# A minibinder on the sheet of a SnoaL-like protein

The surface covered by the binder consisted mainly of β-strands and adjoining loops, where aromatic and aliphatic side chains lay among charged ones. It belonged to the target, a SnoaL-like domain-containing protein from Mycobacterium. The binder, an 82-residue minibinder, met it with its second and third helices.

Target sequence: MGRLPVPLPGPVRKAINAVNAGDTRSLLALFTPNTGYVKDWGRKFRGSEAIRSWSNREFIGRHVKLQVATFYLTDEGDTVVIAEVGGFGFKSPCAFTFHVDGELLTNMRTCRY

Starting binder sequence: MFSLSDLRTPRDALRYLRVTLREFERMRSIPRREFLFFLVVAAELLRHYERKGSRAARRIVAEVERLARRASAAYRRLQRAA

Co-folded model of the target and the binder:
Amino acid sequence: MGRLPVPLPGPVRKAINAVNAGDTRSLLALFTPNTGYVKDWGRKFRGSEAIRSWSNREFIGRHVKLQVATFYLTDEGDTVVIAEVGGFGFKSPCAFTFHVDGELLTNMRTCRY
Amino acid sequence: MFSLSDLRTPRDALRYLRVTLREFERMRSIPRREFLFFLVVAAELLRHYERKGSRAARRIVAEVERLARRASAAYRRLQRAA
């Protein structure tokens, strides 16, 4: 195994940067049109408006900041990121799983709590 | 500390999550490293079963999500109380 010290896949890095900048428009633009989705626990939010509403309520709208602790890639095109998720007064580790297709994300699974 | 090599099958990993969650819910503090490992195992199980698509796999996905949600709630509760 072994992944040499390489940067995160471009769409994943851009997603993290967008979240940390509070940039909802840039985050939404990274998902595949009409088919991209976020899965937050058992709830799926497909398409730009559903993802925007979820993010405003639960994610960017809560002013979260992500600090990547580690990540790894899989043979199936997934990137698993373990990040500290912080906001007003606390940090908590979370796992984010992104599925990358070219320069876009088909989905992001988040365990933001 | 467990490693992923100790969890050779998806069934072993699922049992690990079930047992460990019960321990987390009884503890007065949850070590960060143990919580991170729990999250990694949960993420790997979700990846494994989500691509299966069957009704049985969807039930396992739902269970893993519930276990991870409960573990995270326990971890956050103890962090806020400290």

All structures and outcomes described here were computed, and none was measured in an experiment. Each trial introduced substitutions into the running best, initially the starting binder, and was judged against it.

## Helix 2 and the strands around target Pro93

The first trial made the substitution L39Q in helix 2, where binder Leu39 rested against target Pro93 and Cys94. Predicted binding was weaker. The variant could not be placed reliably on the target, but a plausible explanation was that glutamine brought an amide to a nonpolar patch with few hydrogen-bond partners.

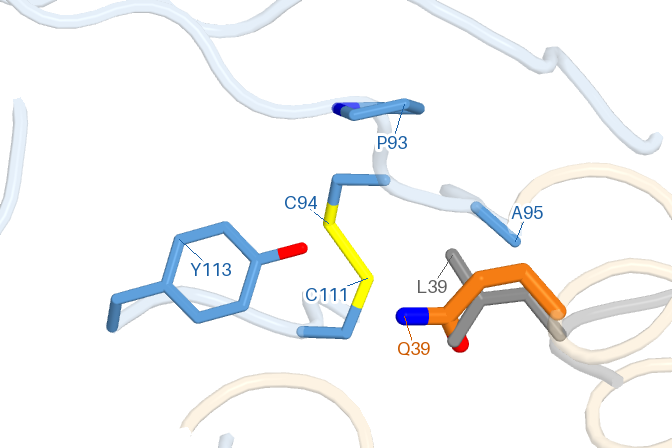
L39Q beside target Pro93, Cys94 and Ala95, with the old side chain in gray, the new one in orange and target residues in blue. Throughout, dashed lines are the polar contacts of just the one model drawn; some don't hold up in repeat predictions, and the text doesn't count them.

Trial 2 combined F35W in helix 2 with S72I in helix 3. Binder Phe35 had touched target Pro93, and binder Ser72 had touched target Tyr113. The pair ranked worse and gave no dependable model of the complex. Both substitutions added bulk, so crowding was possible at either site.

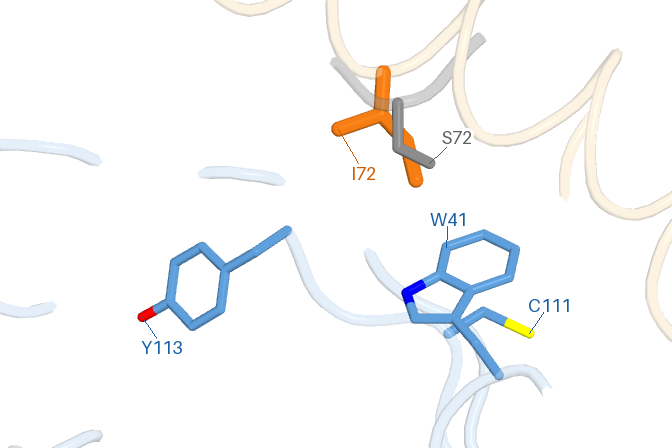
S72I with target Trp41, Cys111 and Tyr113.

In trial 3, R32E reversed the charge of binder Arg32, which formed a salt bridge from helix 2 to target Glu84. The substitution was predicted to destabilize the complex, and the binding geometry became uncertain. Facing carboxylates may have repelled each other, at a cost that this particular design could not absorb.

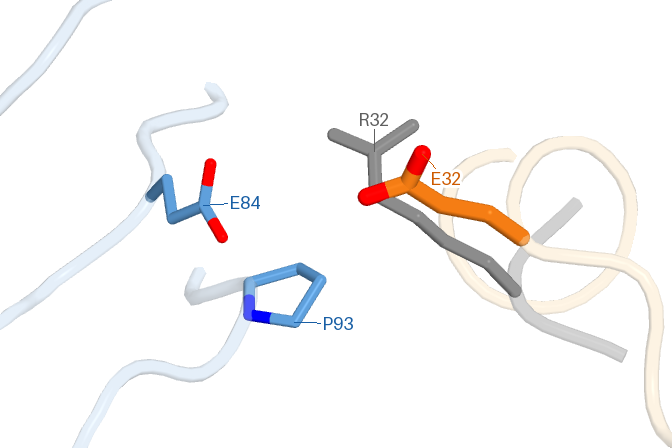
R32E next to target Glu84 and Pro93.

Trial 4 introduced A43D and L46I further along helix 2. Binder Ala43 only grazed target Val80, Ala95 and Thr97, while binder Leu46 lay against target Arg109. The variant ranked worse, with no trustworthy structure. An aspartate confined among uncharged side chains would be costly to strip of water, although the altered branching at position 46 could also have contributed.

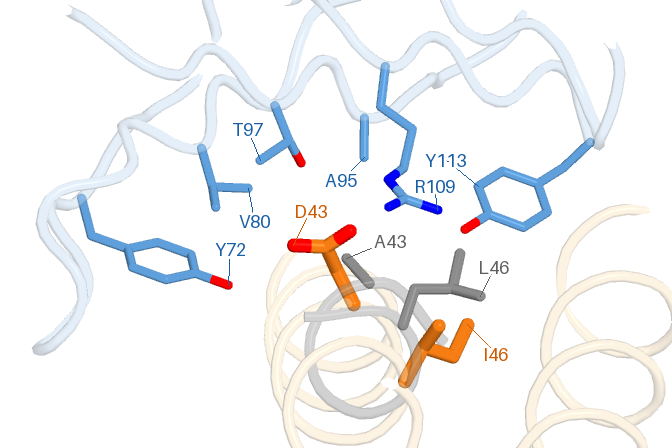
A43D and L46I among target Val80, Ala95, Thr97 and Arg109.

E44D, in trial 5, shortened binder Glu44, a helix 2 residue that leaned on target Tyr72 and hydrogen-bonded to it. Predicted binding was essentially unchanged, and the substitution was not kept. Aspartate retained the hydrogen bond without the packing, which suggested that the extra methylene of glutamate added little.

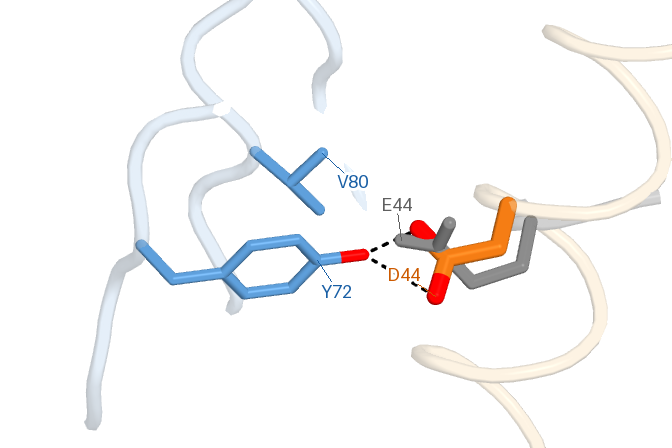
E44D near target Tyr72 and Val80.

## Where both helices meet the sheet

Trial 6 made Y75I in helix 3, where the ring of binder Tyr75 contacted target Pro93. This weakened predicted binding and left the arrangement of the chains unresolved. Aromatic rings often stack well against proline, and the shorter, β-branched isoleucine probably could not supply an equivalent surface.

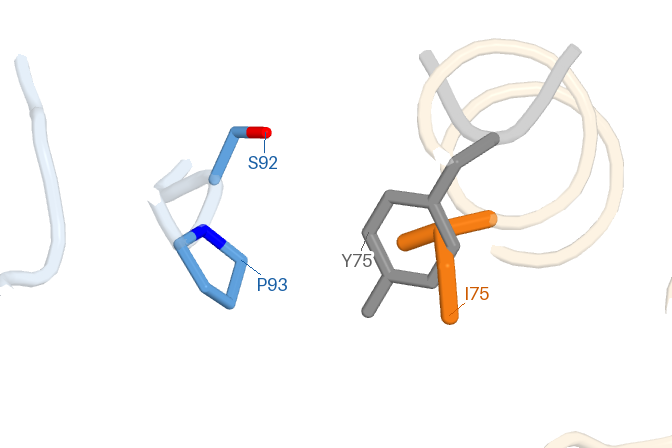
Y75I beside target Ser92 and Pro93.

Trial 7 paired E44A with V61I. Binder Glu44 was the hydrogen-bond partner of target Tyr72, whereas binder Val61, in helix 3, made no persistent contact with the target. The design ranked worse, and its contacts could not be assigned. Because aspartate had been tolerated at position 44, loss of the carboxylate was a reasonable suspect, but an effect of V61I within the binder was not excluded.

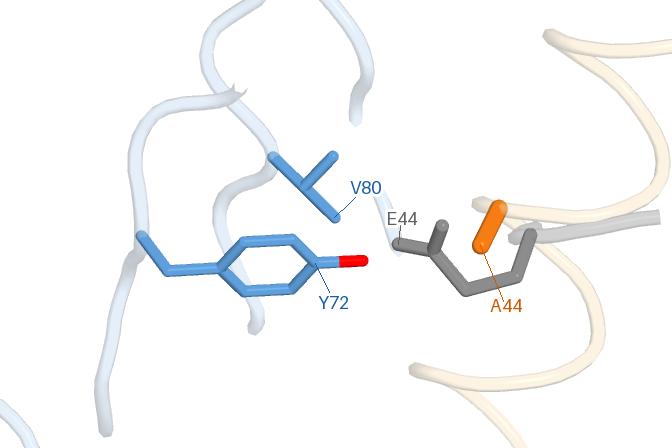
E44A with target Tyr72 and Val80.

In trial 8, E50Q and R76F each removed a charge. Binder Glu50, in helix 2, formed salt bridges with target Lys39 and Arg109. Binder Arg76, in helix 3, lay against target Phe90, Ser92 and Tyr113 and hydrogen-bonded to the Tyr113 backbone. Together the substitutions were predicted to destabilize the complex, and no reliable placement emerged. Glutamine cannot form salt bridges, and a rigid phenyl ring might have fitted poorly, so either could have been responsible.

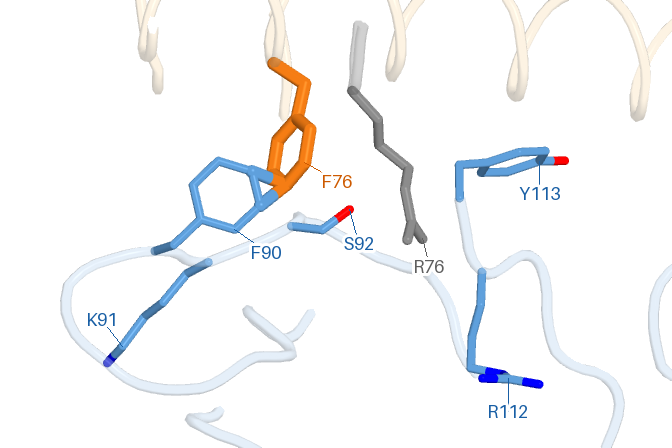
R76F among target Phe90, Ser92, Arg112 and Tyr113.

Trial 9 combined L39F and E50N, altering the binder leucine on target Pro93 and Cys94 and the binder glutamate paired with target Lys39 and Arg109. Predicted binding was weaker, so the starting design remained the running best. With no credible geometry to inspect, an oversized ring at position 39 could not be distinguished from the missing charge at position 50 as the cause.

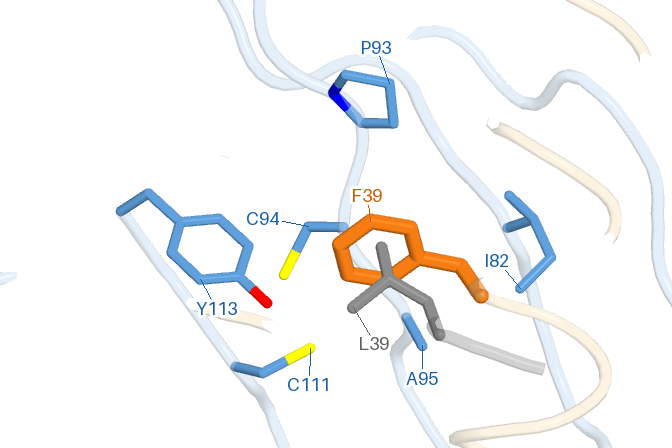
L39F near target Ile82, Pro93, Cys94 and Tyr113.

Trial 10 made R32Y and L36M in helix 2. Binder Arg32 had paired with target Glu84, and binder Leu36 had covered target Ile82 and Pro93. The variant ranked about level with the running best and was not carried forward. Binder Tyr32 hydrogen-bonded to Glu84 and touched both it and Pro93, while binder Met36 kept only the Ile82 contact. Binder Gln79 also gained a hydrogen bond to the backbone of target Lys91. These gains may have balanced the losses.

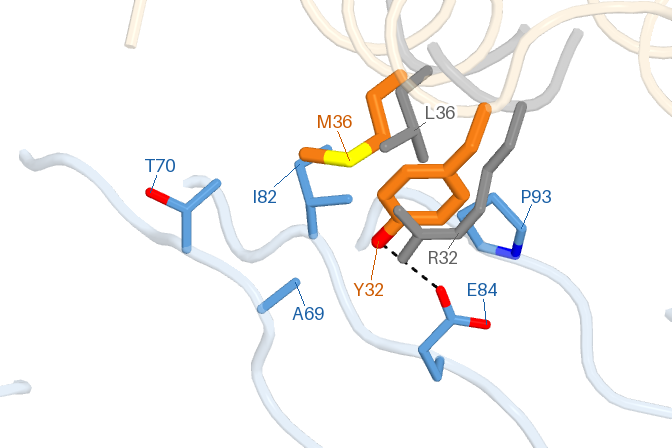
R32Y and L36M with target Ile82, Glu84 and Pro93.

## Helix 3 along target Trp41 and Phe90

Trial 11 introduced A68G and R69A at adjacent helix 3 positions, both of which touched Trp41 in a loop of the target. The design ranked far better and became the running best. Binder Gly68 now scarcely reached the tryptophan, but Ala69 stayed against it, and binder Leu39 and Ala42 gained contact with it. Binder Arg32 also reached target Pro93, while binder Val40 left target Ile82 and binder Arg76 lost its hydrogen bond to target Tyr113. Smaller side chains apparently let the indole ring settle between the helices, although neither substitution was tested alone.

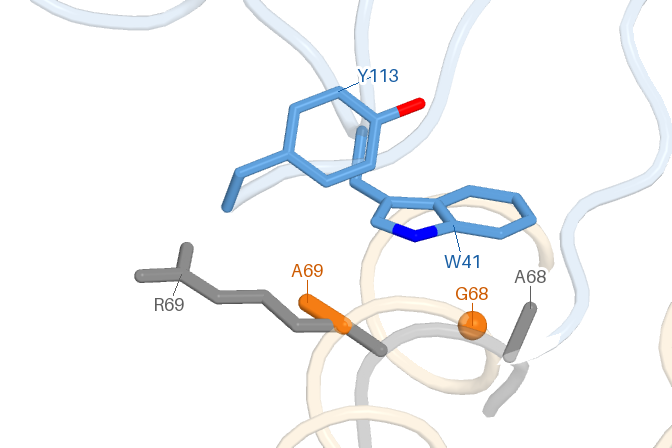
A68G and R69A beside target Trp41 and Tyr113.

In trial 12, R76L replaced binder Arg76, which in the new running best hydrogen-bonded to the backbone of target Arg112. Predicted binding was stronger, and the substitution was kept. Leu76 sat against target Phe90, and binder Gln79 gained contact with target Phe90 and Lys91, although binder Ser72 lost a hydrogen bond to target Trp41. Covering an aromatic ring with leucine seemed to be worth more than the polar contacts surrendered. The earlier phenylalanine at this position was no direct comparison, since it had come with E50Q in a different background.

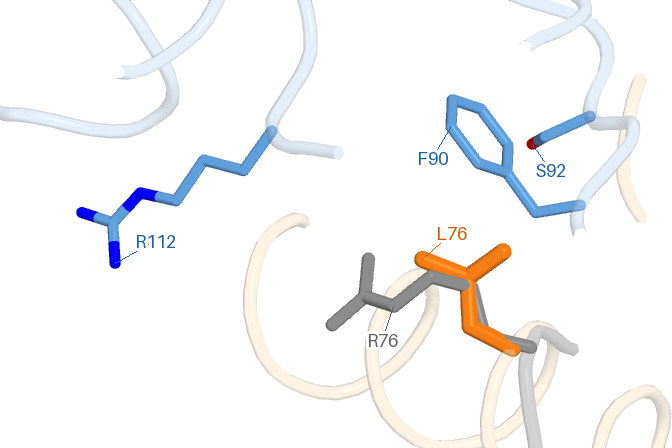
R76L with target Phe90, Ser92 and Arg112.

Trial 13 joined L39I with S72N. Binder Leu39 by then touched target Trp41 and Pro93, while binder Ser72 only brushed target Trp41 and Arg112. The pair was predicted to stabilize the complex, and both substitutions were carried forward. Ile39 contacted target Trp41 and Cys94. Asn72 lay against Trp41 and Arg112, hydrogen-bonding to the former and to the backbone of the latter. Binder Arg80 gained a hydrogen bond to the backbone of target Tyr113, but also approached the like charge of target Arg62. The longer reach of asparagine offered a likely explanation, though its contribution could not be separated from that of isoleucine.

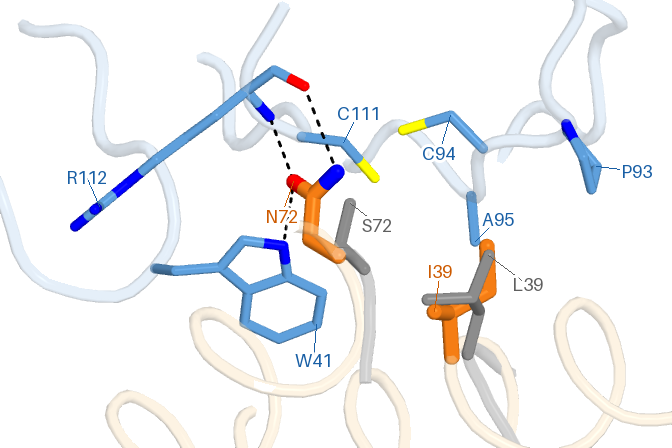
L39I and S72N among target Trp41, Pro93, Cys94 and Arg112.

## The flanking contacts of both helices

Trial 14 placed arginines in helix 2 through L36R and E44R. Binder Leu36 had rested on target Ile82 and Pro93, and binder Glu44 had hydrogen-bonded to target Tyr72. Predicted binding was far weaker, and no convincing complex was obtained. A charge on the nonpolar patch, the loss of a hydrogen-bond acceptor for the tyrosine, or both could have accounted for this.

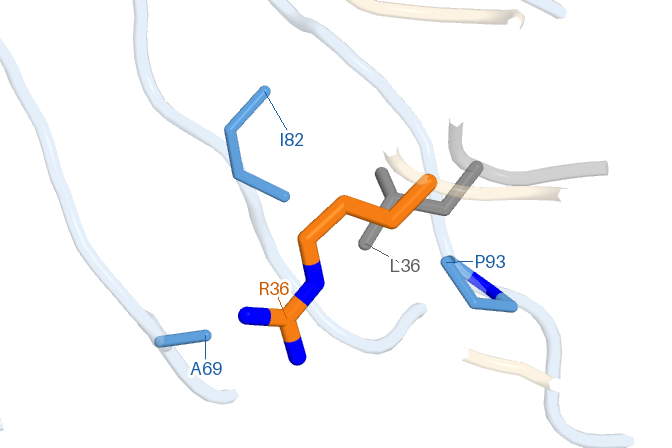
L36R near target Ala69, Ile82 and Pro93.

In trial 15, E50T replaced the binder glutamate that bridged target Lys39 and Arg109, and L76N replaced the binder leucine on target Phe90. The variant ranked far worse, and its position on the target was uncertain. It had presumably given up both an electrostatic anchor and a hydrophobic contact. Every neutral replacement of binder Glu50 had accompanied a poorer ranking, but always alongside another substitution.

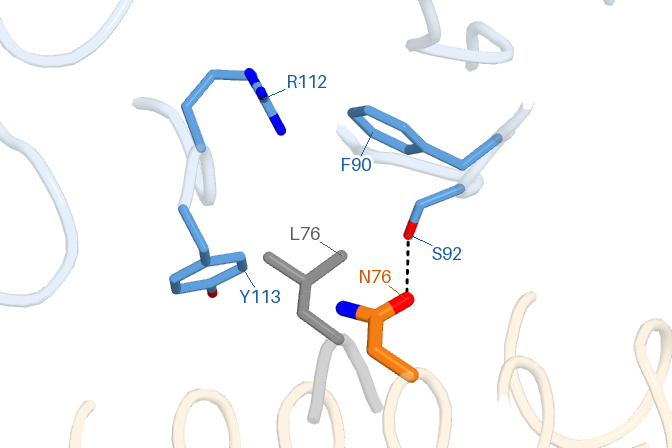
L76N with target Phe90, Ser92, Arg112 and Tyr113.

Trial 16 made G68N and R80M in helix 3. Binder Gly68 lay at the fringe of target Trp41, and binder Arg80 bonded to the backbone of target Tyr113 while sitting near target Arg62. The substitutions were predicted to destabilize the complex greatly. Asn68 hardly touched Trp41, Met80 met target Phe90, and binder Asn72 and Leu76 gained contacts with target Ser92. However, binder Ile39 and Ala42 lost Trp41, and binder Leu36 lost target Ile82. The binder appeared to have shifted at the expense of helix 2, whether through added bulk at position 68 or the change of partners at position 80.

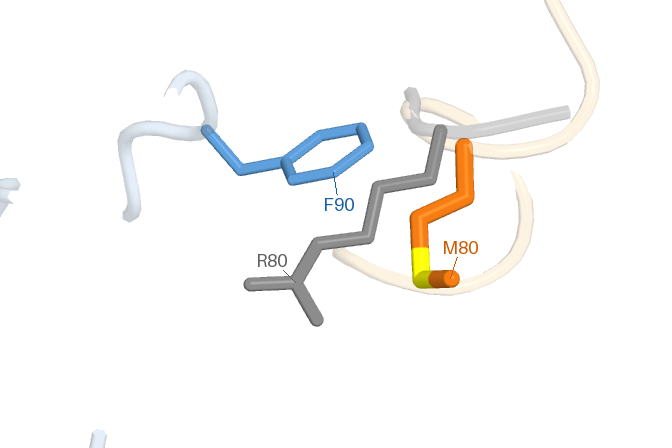
R80M beside target Phe90, with the old binder laid onto the new pose.

Trial 17 combined R32E and E44D. Binder Arg32 formed a salt bridge with target Glu84 and touched target Pro93, and binder Glu44 hydrogen-bonded to target Tyr72. The ranking hardly moved, and the running best was retained. Glu32 stayed on Pro93 despite the nearby like charge of Glu84, and Asp44 kept the hydrogen bond. The contacts did not explain why R32E was tolerated here and not in trial 3; perhaps the remodelled interface depended less on that salt bridge.

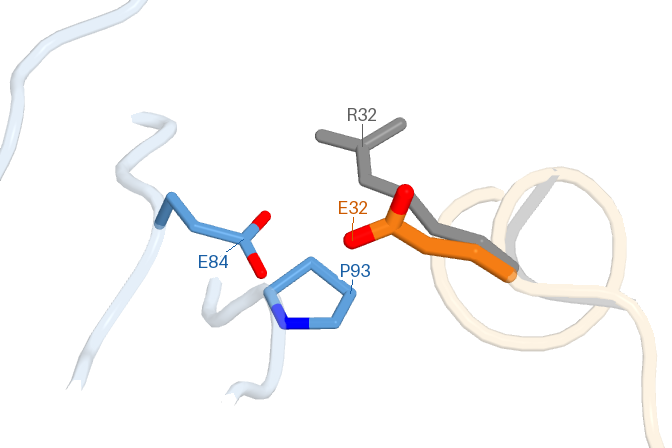
R32E with target Glu84 and Pro93.

## The interface as a whole

The best design overall was that of trial 13, which carried L39I, A68G, R69A, S72N and R76L. It ranked far better than the starting binder, and its interface was predicted with confidence.

Final binder sequence: MFSLSDLRTPRDALRYLRVTLREFERMRSIPRREFLFFIVVAAELLRHYERKGSRAARRIVAEVERLGARANAAYLRLQRAA

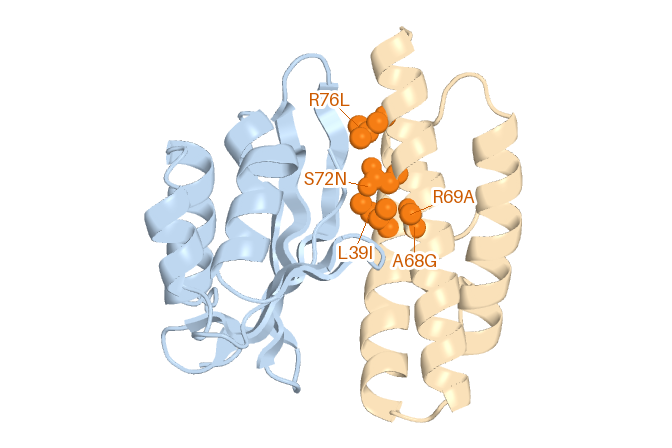
The whole final complex, with the target in pale blue, the binder in pale orange and side chains that differ from the start as orange spheres.

Above all, the predictions favored a binder that made room for target Trp41 and then surrounded it. This meant small residues at binder positions 68 and 69, an aliphatic side chain at 39, and asparagine at 72, with binder Ala42 and Leu46 adding contact. They also favored nonpolar cover for the sheet: binder Phe35, Leu36 and an aromatic residue at 75 around target Pro93, and leucine at 76 against target Phe90.

Among the polar contacts, the favored designs kept an acid at binder position 50 facing target Lys39 and Arg109, and either glutamate or aspartate at 44 facing target Tyr72. Binder Arg47, Arg51 and Glu65 formed further salt bridges but were never varied, and position 32 accepted different side chains depending on context.

Since many substitutions were tested only in pairs, the clearest warnings were against glutamine at binder position 39 and isoleucine at 75. More tentatively, the predictions disfavored charge at 36 or 43, larger rings at 35 or 39, loss of the acids at 44 and 50, and renewed bulk at 68 beside target Trp41.